# Point mutations in a minibinder against an archaeal Roadblock/LAMTOR2 domain-containing protein

The target was a Roadblock/LAMTOR2 domain-containing protein from Archaea.

Target sequence: MLKPLLEEFLKVEGVSAAVVVGRDGFVIESAVSGKVDIEALGAMASTGLGTSEAMGNTLGKGELSQMLVECEKGPILISPLSPDELIALVADTTANIGRIRYELKKNKERIVAAL

Starting minibinder sequence: SEATKRFVNKVIAEKFKNKIKQLKKEHPDDKLVKELDEIFKVYEKNTSDEKLQQKLLDGLKEHRRLQLEKKRQ

Predicted structure:
């Protein structure tokens, strides 16, 4: 149920991983192309999202919507899904961030319902 | 880098530590939880040990599976 929804992200050009992670850092489900250390990704994504949320709150910026990590070899998009879950999307330089955000918006309720 | 690897291993170890602490509260007499706690104590001393890491992951998955089976009964 959840894995096919994550596999849809792999069909988007440049996307190599879609991982749903609990706020405790444990991977709930993943879809990857190639070799990805999903446990390290999950742990780092949950920590990074929590730190980003704390930074926004401390500075009076309200709720975090998304965290975008722009790297030389492509972006990593990290988004809360619920109070207890987040999604991390890993992409290369061929990816269109707008397309990735659209696919996430399109599928978010279905992903949350499958948790 | 080696500093990045140490940071990543620390984050991973902390998630296991916190999860096992939670399970010990919720299931204080559970045999699998006690076994996982003992494995974690060894893993904590060498957090780069991928075999122990996988053992912890597999055990946590098994514990979750058993809890779901209890709910079906």
């Amino acid at each position: 149920m959840l894995k096919p929804l994550l596999e849809e992200f792999l069909k988007v050009e440049g996307v190599s991983a879609a991982v749903v992670v609990g706020r405790d850092g444990f991977v709930i489900e993943s879809a990857v192309s190639g070799k990805v250390d999903i446990e390290a990704l999950g742990a780092m994504a949950s920590t990074g999202l929590g730190t980003s949320e704390a930074m926004g709150n401390t500075l009076g910026k309200g709720e975090l919507s998304q965290m975008l990590v722009e790297c030389e070899k492509g972006p990593i998009l990290i988004s809360p899904l619920s109070p207890d879950e987040l999604i991390a999307l890993v992409a290369d330089t061929t990816a269109n961030i707008g397309r990735i955000r659209y696919e996430l918006k399109k599928n978010k309720e279905r992903i949350v319902a499958a948790l | 880098s080696e500093a990045t690897k140490r940071f990543v291993n620390k984050v991973i170890a902390e998630k296991f530590k916190n999860k096992i602490k939670q399970l010990k509260k919720e299931h204080p007499d559970d045999k699998l939880v006690k076994e996982l706690d003992e494995i974690f104590k060894v893993y904590e001393k060498n957090t780069s040990d991928e075999k122990l890491q996988q053992k912890l992951l597999d055990g946590l998955k098994e514990h979750r599976r058993l809890q779901l089976e209890k709910k079906r009964q």

All structures were predicted, and every binding outcome was computed from them rather than measured.

## Lys15Phe

Lys15Phe, in the binder's first helix, greatly reduced predicted target engagement relative to the starting design, which served as the initial reference. Lys15 had formed a salt bridge with target Glu39, hydrogen-bonded to the backbone of Gly25 and Glu39, and lain against Gly25, Phe26 and Ala43. The mutant could not be placed reliably on the target, probably because phenylalanine offers neither a charge nor a side-chain hydrogen-bond donor.

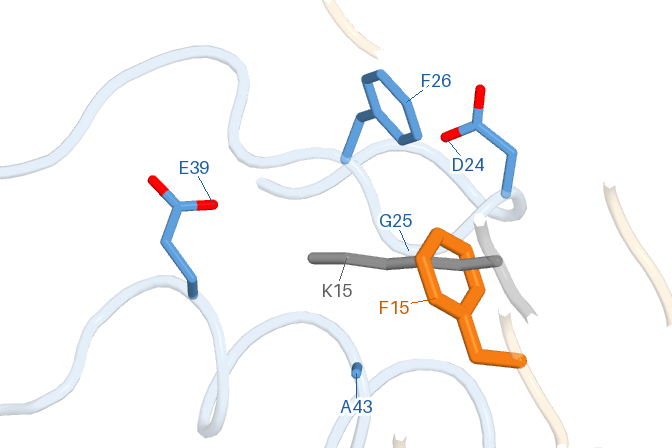
Lys15Phe is shown with the old side chain in gray, the new one in orange, and target Asp24, Gly25, Phe26, Glu39 and Ala43 in blue. Only one of the repeated predictions is pictured each time, with dashes for its possible hydrogen bonds; some don't hold up in repeat predictions, and the text doesn't count them.

## Lys19Gln

Following Lys19Gln, one helical turn further along, the binder was predicted to bind less tightly than the reference. Lys19 had paired with target Asp24 while resting against Phe26. Glutamine is polar but cannot form a salt bridge, which may explain why the mutant had no well-defined binding mode.

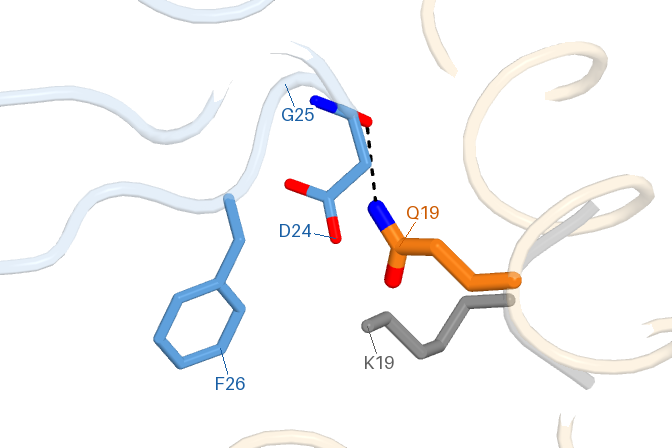
Lys19Gln is shown beside target Asp24, Gly25 and Phe26.

## Val8Trp

Of the reference and the Val8Trp mutant, the better predicted binder was the reference. Val8, early in the first helix, had fitted against target Ala40 and Met44. The mutant's placement was uncertain, suggesting that a bulky indole was hard to accommodate against this helical surface.

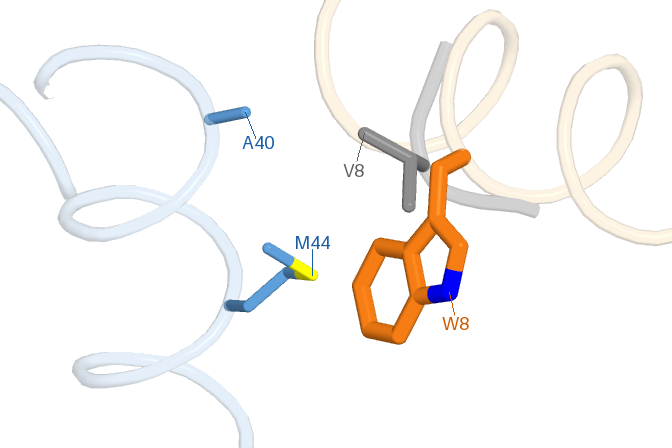
Val8Trp is shown with target Ala40 and Met44.

## Lys19Leu

Lys19Leu lowered predicted engagement relative to the reference, and no dependable complex emerged. Leucine could in principle replace the nonpolar contact of lysine with target Phe26, but not its salt bridge with Asp24. Hydrophobicity alone thus appeared insufficient here.

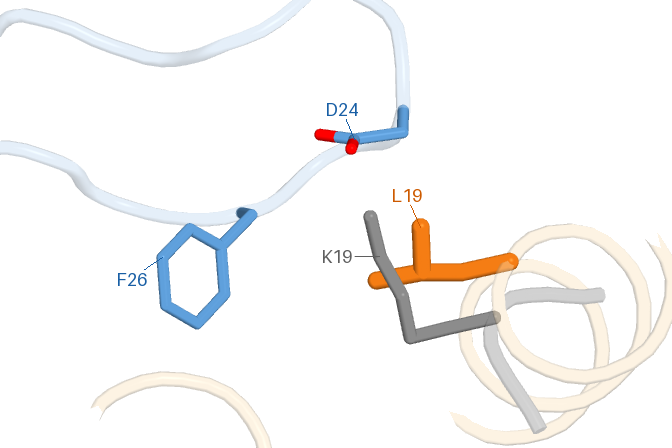
Lys19Leu is shown next to target Asp24 and Phe26.

## Leu57Asn

Following Leu57Asn, in the third helix, the binder was expected to bind about as tightly as the reference. Leu57 had touched target Phe26 and Glu39, whereas asparagine reached only Glu39. The leucine's contact with the ring therefore seemed dispensable in this design, and the mutation was not retained.

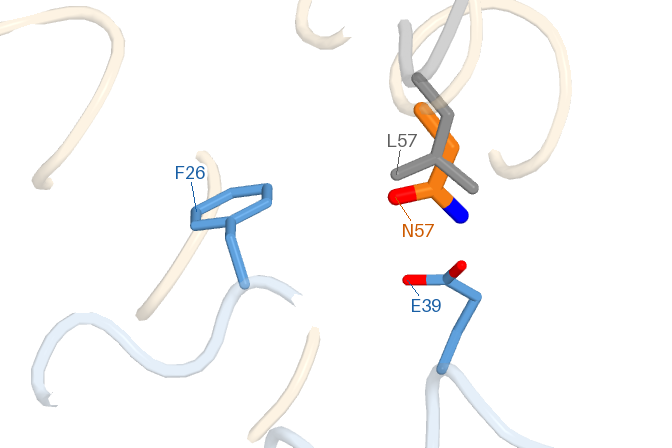
Leu57Asn is shown with target Phe26 and Glu39.

## Lys15Glu

Between the reference and the Lys15Glu mutant, the reference was by far the better predicted binder. The mutation put a carboxylate where lysine had paired with target Glu39 and donated hydrogen bonds to the target backbone. Charge repulsion and the missing donor plausibly explained why no credible bound arrangement was found.

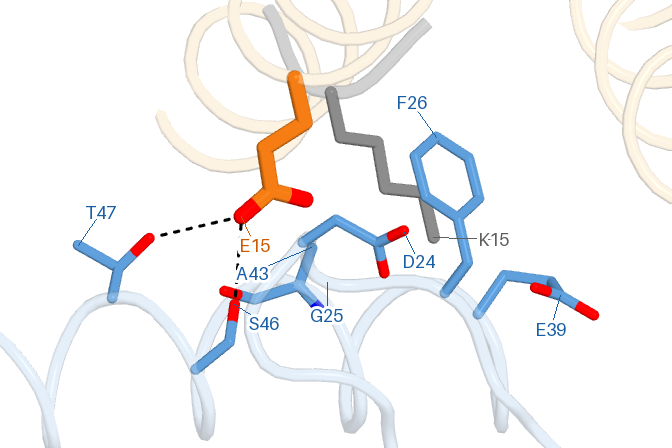
Lys15Glu is shown among target residues including Asp24, Gly25, Phe26 and Glu39.

## Phe16Met

Phe16Met, in the first helix, improved predicted engagement, and the mutant became the reference. Methionine lay against target Phe26 as phenylalanine had, but the surrounding contacts shifted. Binder Lys15 left target Gly25 and gained hydrogen bonds to Ser46 and Thr47, binder Arg64 reached target Ile28, and binder Ile12 lost contact with target Ala40. The slimmer, more flexible side chain may have let the helices settle more favorably while still covering the target's ring.

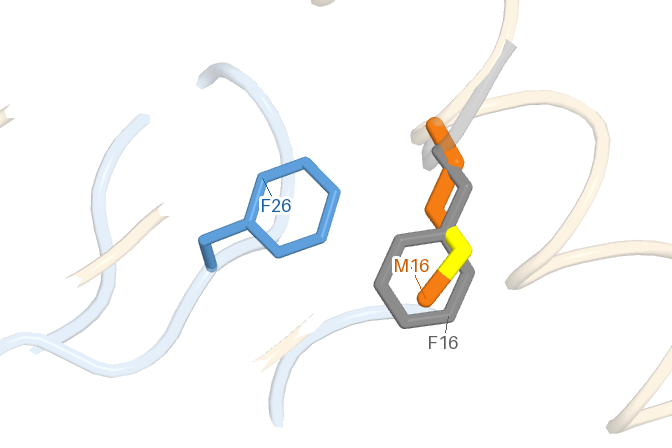
Phe16Met is shown beside target Phe26.

## Lys15Glu in the Phe16Met background

Following Lys15Glu, the binder was predicted to bind far less tightly than the new reference. Here Lys15 had touched target Phe26 and hydrogen-bonded to Ser46 and Thr47, and glutamate again left the complex poorly defined. Although the lysine's partners had changed, a negative charge still seemed unsuitable, perhaps because of the nearby target Asp24.

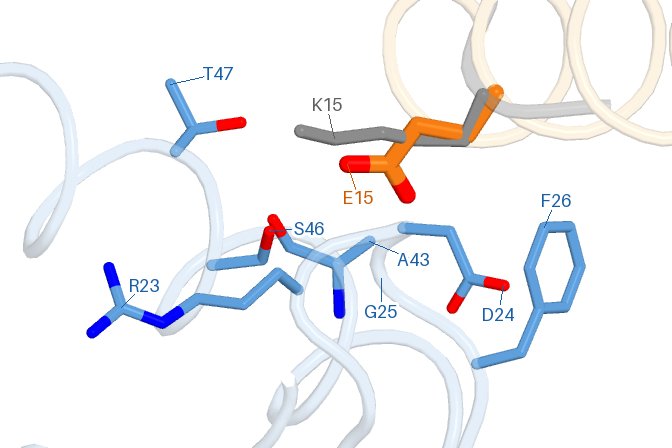
Lys15Glu is shown among target residues including Asp24, Phe26, Ser46 and Thr47.

## Lys19Tyr

Of the reference and the Lys19Tyr mutant, the reference was predicted to bind much better. Lys19 had lain along target Asp24 and Phe26, forming a salt bridge with the former, whereas the mutant had no trustworthy orientation on the target. The lost charge was a likely cause, possibly compounded by the bulk of the ring.

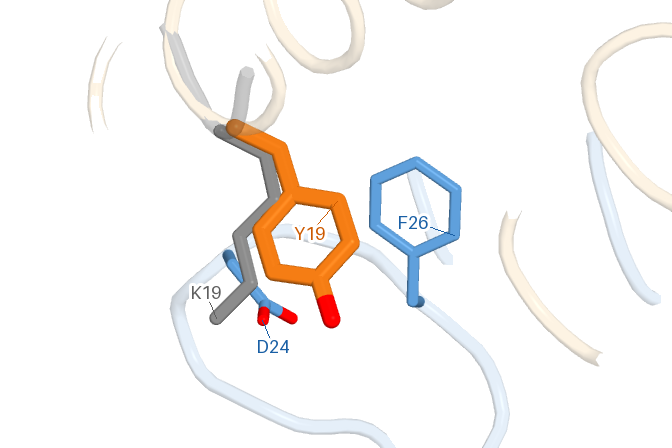
Lys19Tyr is shown with target Asp24 and Phe26.

## Arg64His

Arg64His, in the third helix, reduced computed engagement relative to the reference. Arg64 had leaned on Ile28, in a strand of the target, but histidine made no persistent contact. The long arginine side chain probably supplied reach and packing surface, since isoleucine offers no charge to pair with.

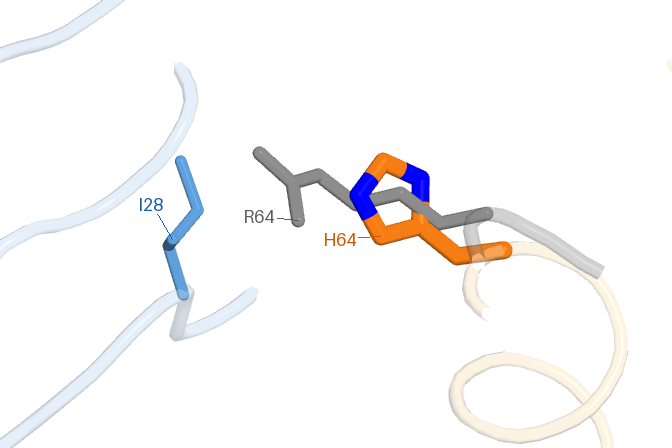
Arg64His is shown near target Ile28.

## Val8Met

Following Val8Met, the binder was expected to hold the target less tightly than the reference did. Methionine kept the contacts of valine with target Ala40 and Met44, but binder Val11 lost target Ala43 while binder Ile12 gained target Glu39. Together with the tryptophan result, this suggested that larger residues at position 8 disturbed the seating of the first helix.

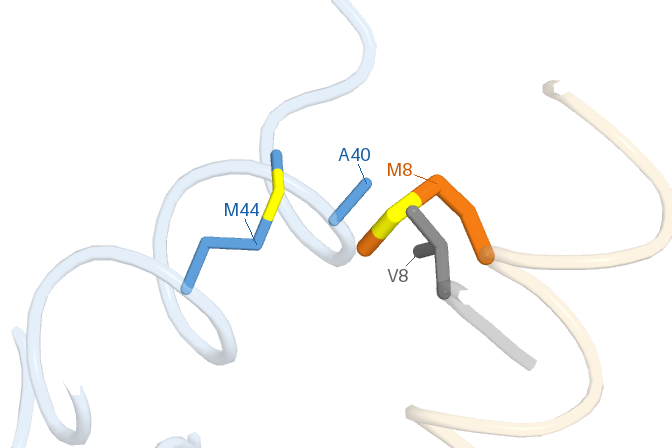
Val8Met is shown beside target Ala40 and Met44.

## Val11Leu

Of the reference and the Val11Leu mutant, the better predicted binder was the mutant, which became the reference with Phe16Met retained. Val11, in the first helix, had touched only target Ala43. Leucine kept that contact and extended to Met44, and binder Lys15 again rested against target Gly25. The extra carbon apparently allowed fuller coverage of this nonpolar patch on the target helix.

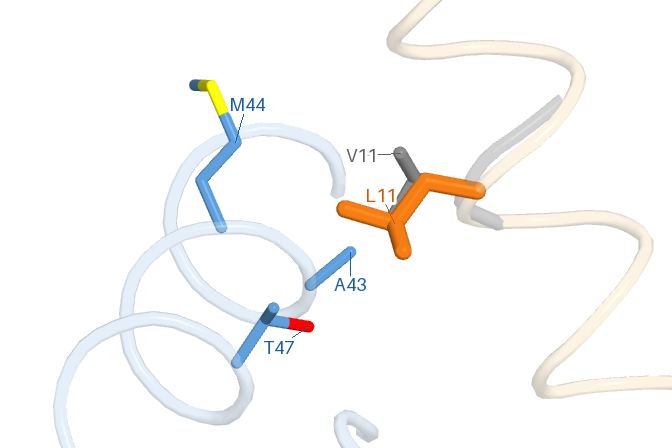
Val11Leu is shown with target Ala43, Met44 and Thr47.

## Lys15Ala

Lys15Ala sharply reduced predicted engagement relative to the updated reference. Lys15 had run across target Gly25, Phe26 and Ala43 and hydrogen-bonded to Ser46 and Thr47; with alanine, the binder could not be positioned with confidence. Because alanine adds neither bulk nor an opposing charge, the result implied that the lysine's own interactions mattered.

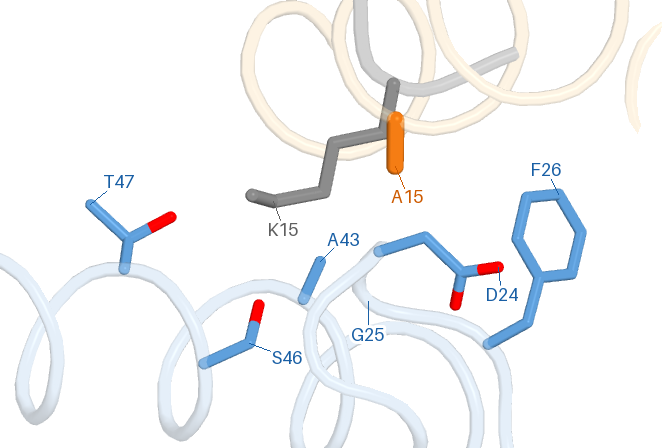
Lys15Ala is shown among target residues including Gly25, Phe26, Ala43, Ser46 and Thr47.

## Met16Lys

Following Met16Lys, the binder was predicted to bind much less tightly than the reference. Position 16 exchanged its contact with target Phe26 for a salt bridge with Glu39. Binder Lys15 and Leu57 also lost Phe26, and binder Val8 lost target Met44, although binder Arg64 gained Phe26 and binder Ile12 gained target Glu39 and Ala40. The new ion pair apparently could not offset the disrupted nonpolar packing.

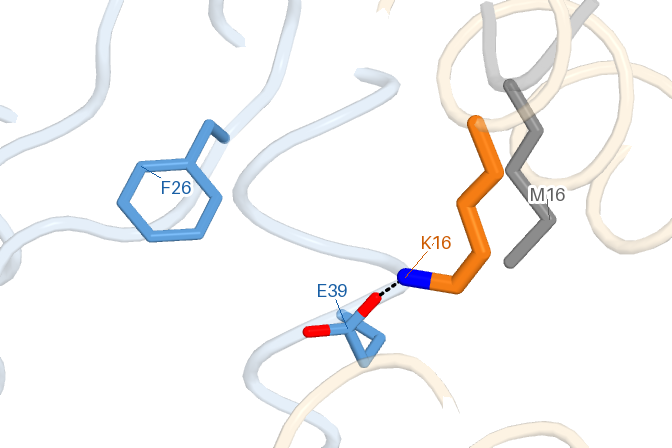
Met16Lys is shown next to target Phe26 and Glu39.

## Leu57Phe

Between the reference and the Leu57Phe mutant, the mutant was the better predicted binder and was carried forward as the reference. Phenylalanine contacted target Phe26 and Glu39, just as leucine had, while binder Lys19 lost its packing against target Asp24 but kept the salt bridge. These contacts alone did not explain the gain, though a broad aromatic face may have fitted the same partners more closely.

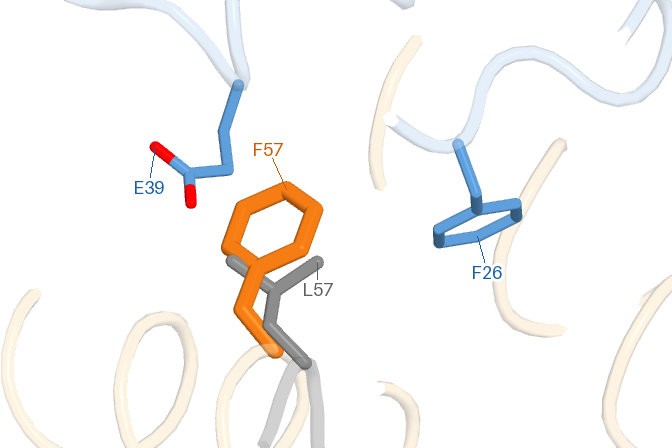
Leu57Phe is shown with target Phe26 and Glu39.

## Lys19His

Lys19His greatly diminished modelled engagement relative to this reference. Histidine touched target Asp24 and Phe26, but a hydrogen bond replaced the salt bridge to Asp24. Binder Lys15, Met16 and Phe57 all lost Phe26, while Lys15 gained packing against target Asp24 and Thr47, and binder Lys61 paired with target Glu39. The shorter, largely neutral side chain may have drawn the binder into a position that covered Phe26 poorly.

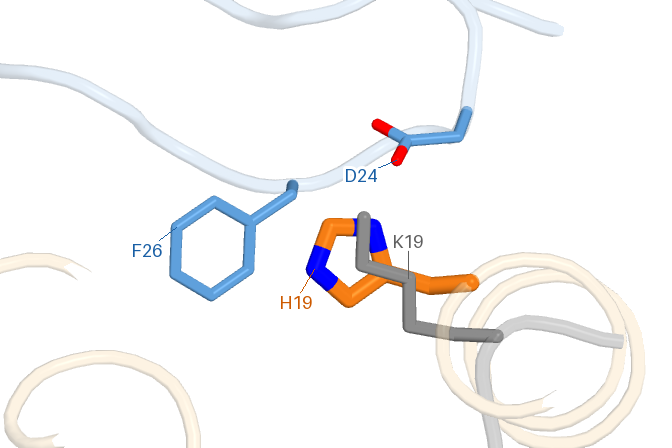
Lys19His is shown beside target Asp24 and Phe26.

## Lys15Ile

Following Lys15Ile, the binder was expected to bind less tightly than the reference. Isoleucine preserved the packing against target Gly25, Phe26 and Ala43 but lacked the hydrogen bond to Thr47. It thus seemed to substitute for the hydrocarbon stem of lysine, leaving the missing amino group as the likely reason for the decline.

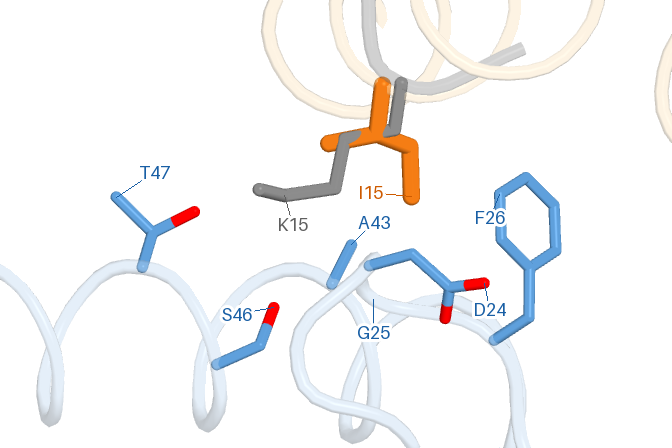
Lys15Ile is shown among target residues including Gly25, Phe26, Ala43 and Thr47.

## Lys61Arg

Of the reference and the Lys61Arg mutant, neither was clearly the better predicted binder, so the reference was kept. Lys61, in the third helix, had made no lasting contact, whereas arginine formed a salt bridge with target Glu39. The cost of removing water from the charges and ordering the side chain may have cancelled the benefit.

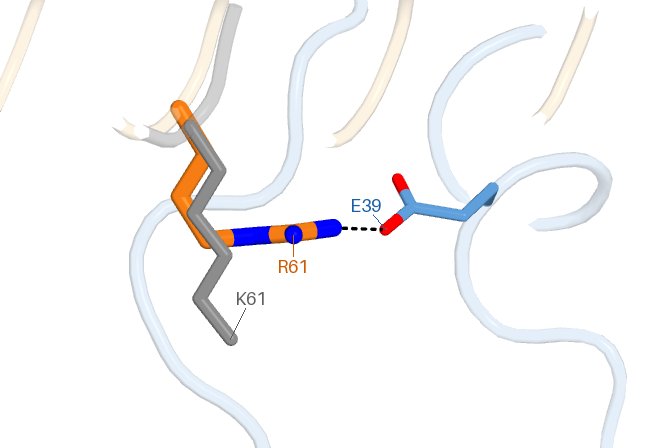
Lys61Arg is shown near target Glu39.

## The resulting design and the target's preferences

The best design combined Phe16Met, Val11Leu and Leu57Phe. It was predicted to bind far better than the starting design, and its interface was modelled with confidence.

Final sequence: SEATKRFVNKLIAEKMKNKIKQLKKEHPDDKLVKELDEIFKVYEKNTSDEKLQQKLFDGLKEHRRLQLEKKRQ

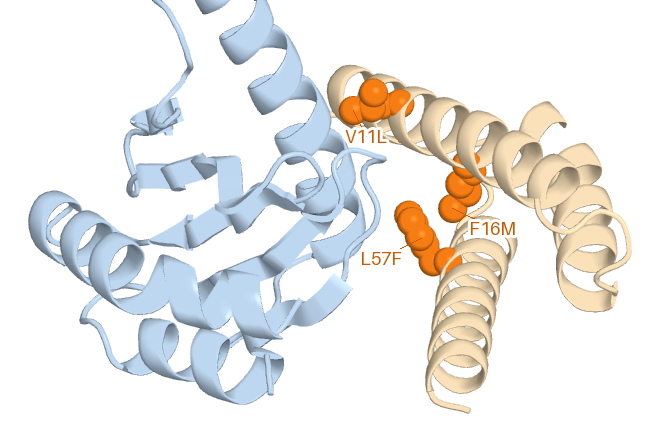
The whole final complex is shown with the target in pale blue, the binder in pale orange, and the side chains changed by Val11Leu, Phe16Met and Leu57Phe as orange spheres.

The predictions favored a binder that surrounded the target's loop residue Phe26, here with Met16, Phe57, Leu60 and the lysines at positions 15 and 19. Flexible, nonpolar methionine was preferred at position 16 and aromatic phenylalanine at position 57. Against the target helix bearing Ala40, Ala43 and Met44, the preferred binder residues were a compact valine at position 8 and a longer leucine at position 11, accompanied by the untested Ile12. A long side chain at position 64 appeared necessary to reach target Ile28.

Lysine outperformed every replacement tried at binder positions 15 and 19, where it ultimately hydrogen-bonded to target Thr47 and formed a salt bridge with target Asp24, respectively. The predictions argued against removing either charge, enlarging position 8 or placing lysine at position 16. Additional salt bridges to target Glu39 brought no evident gain, and predicted binding fell steeply when they came at the expense of packing around Phe26.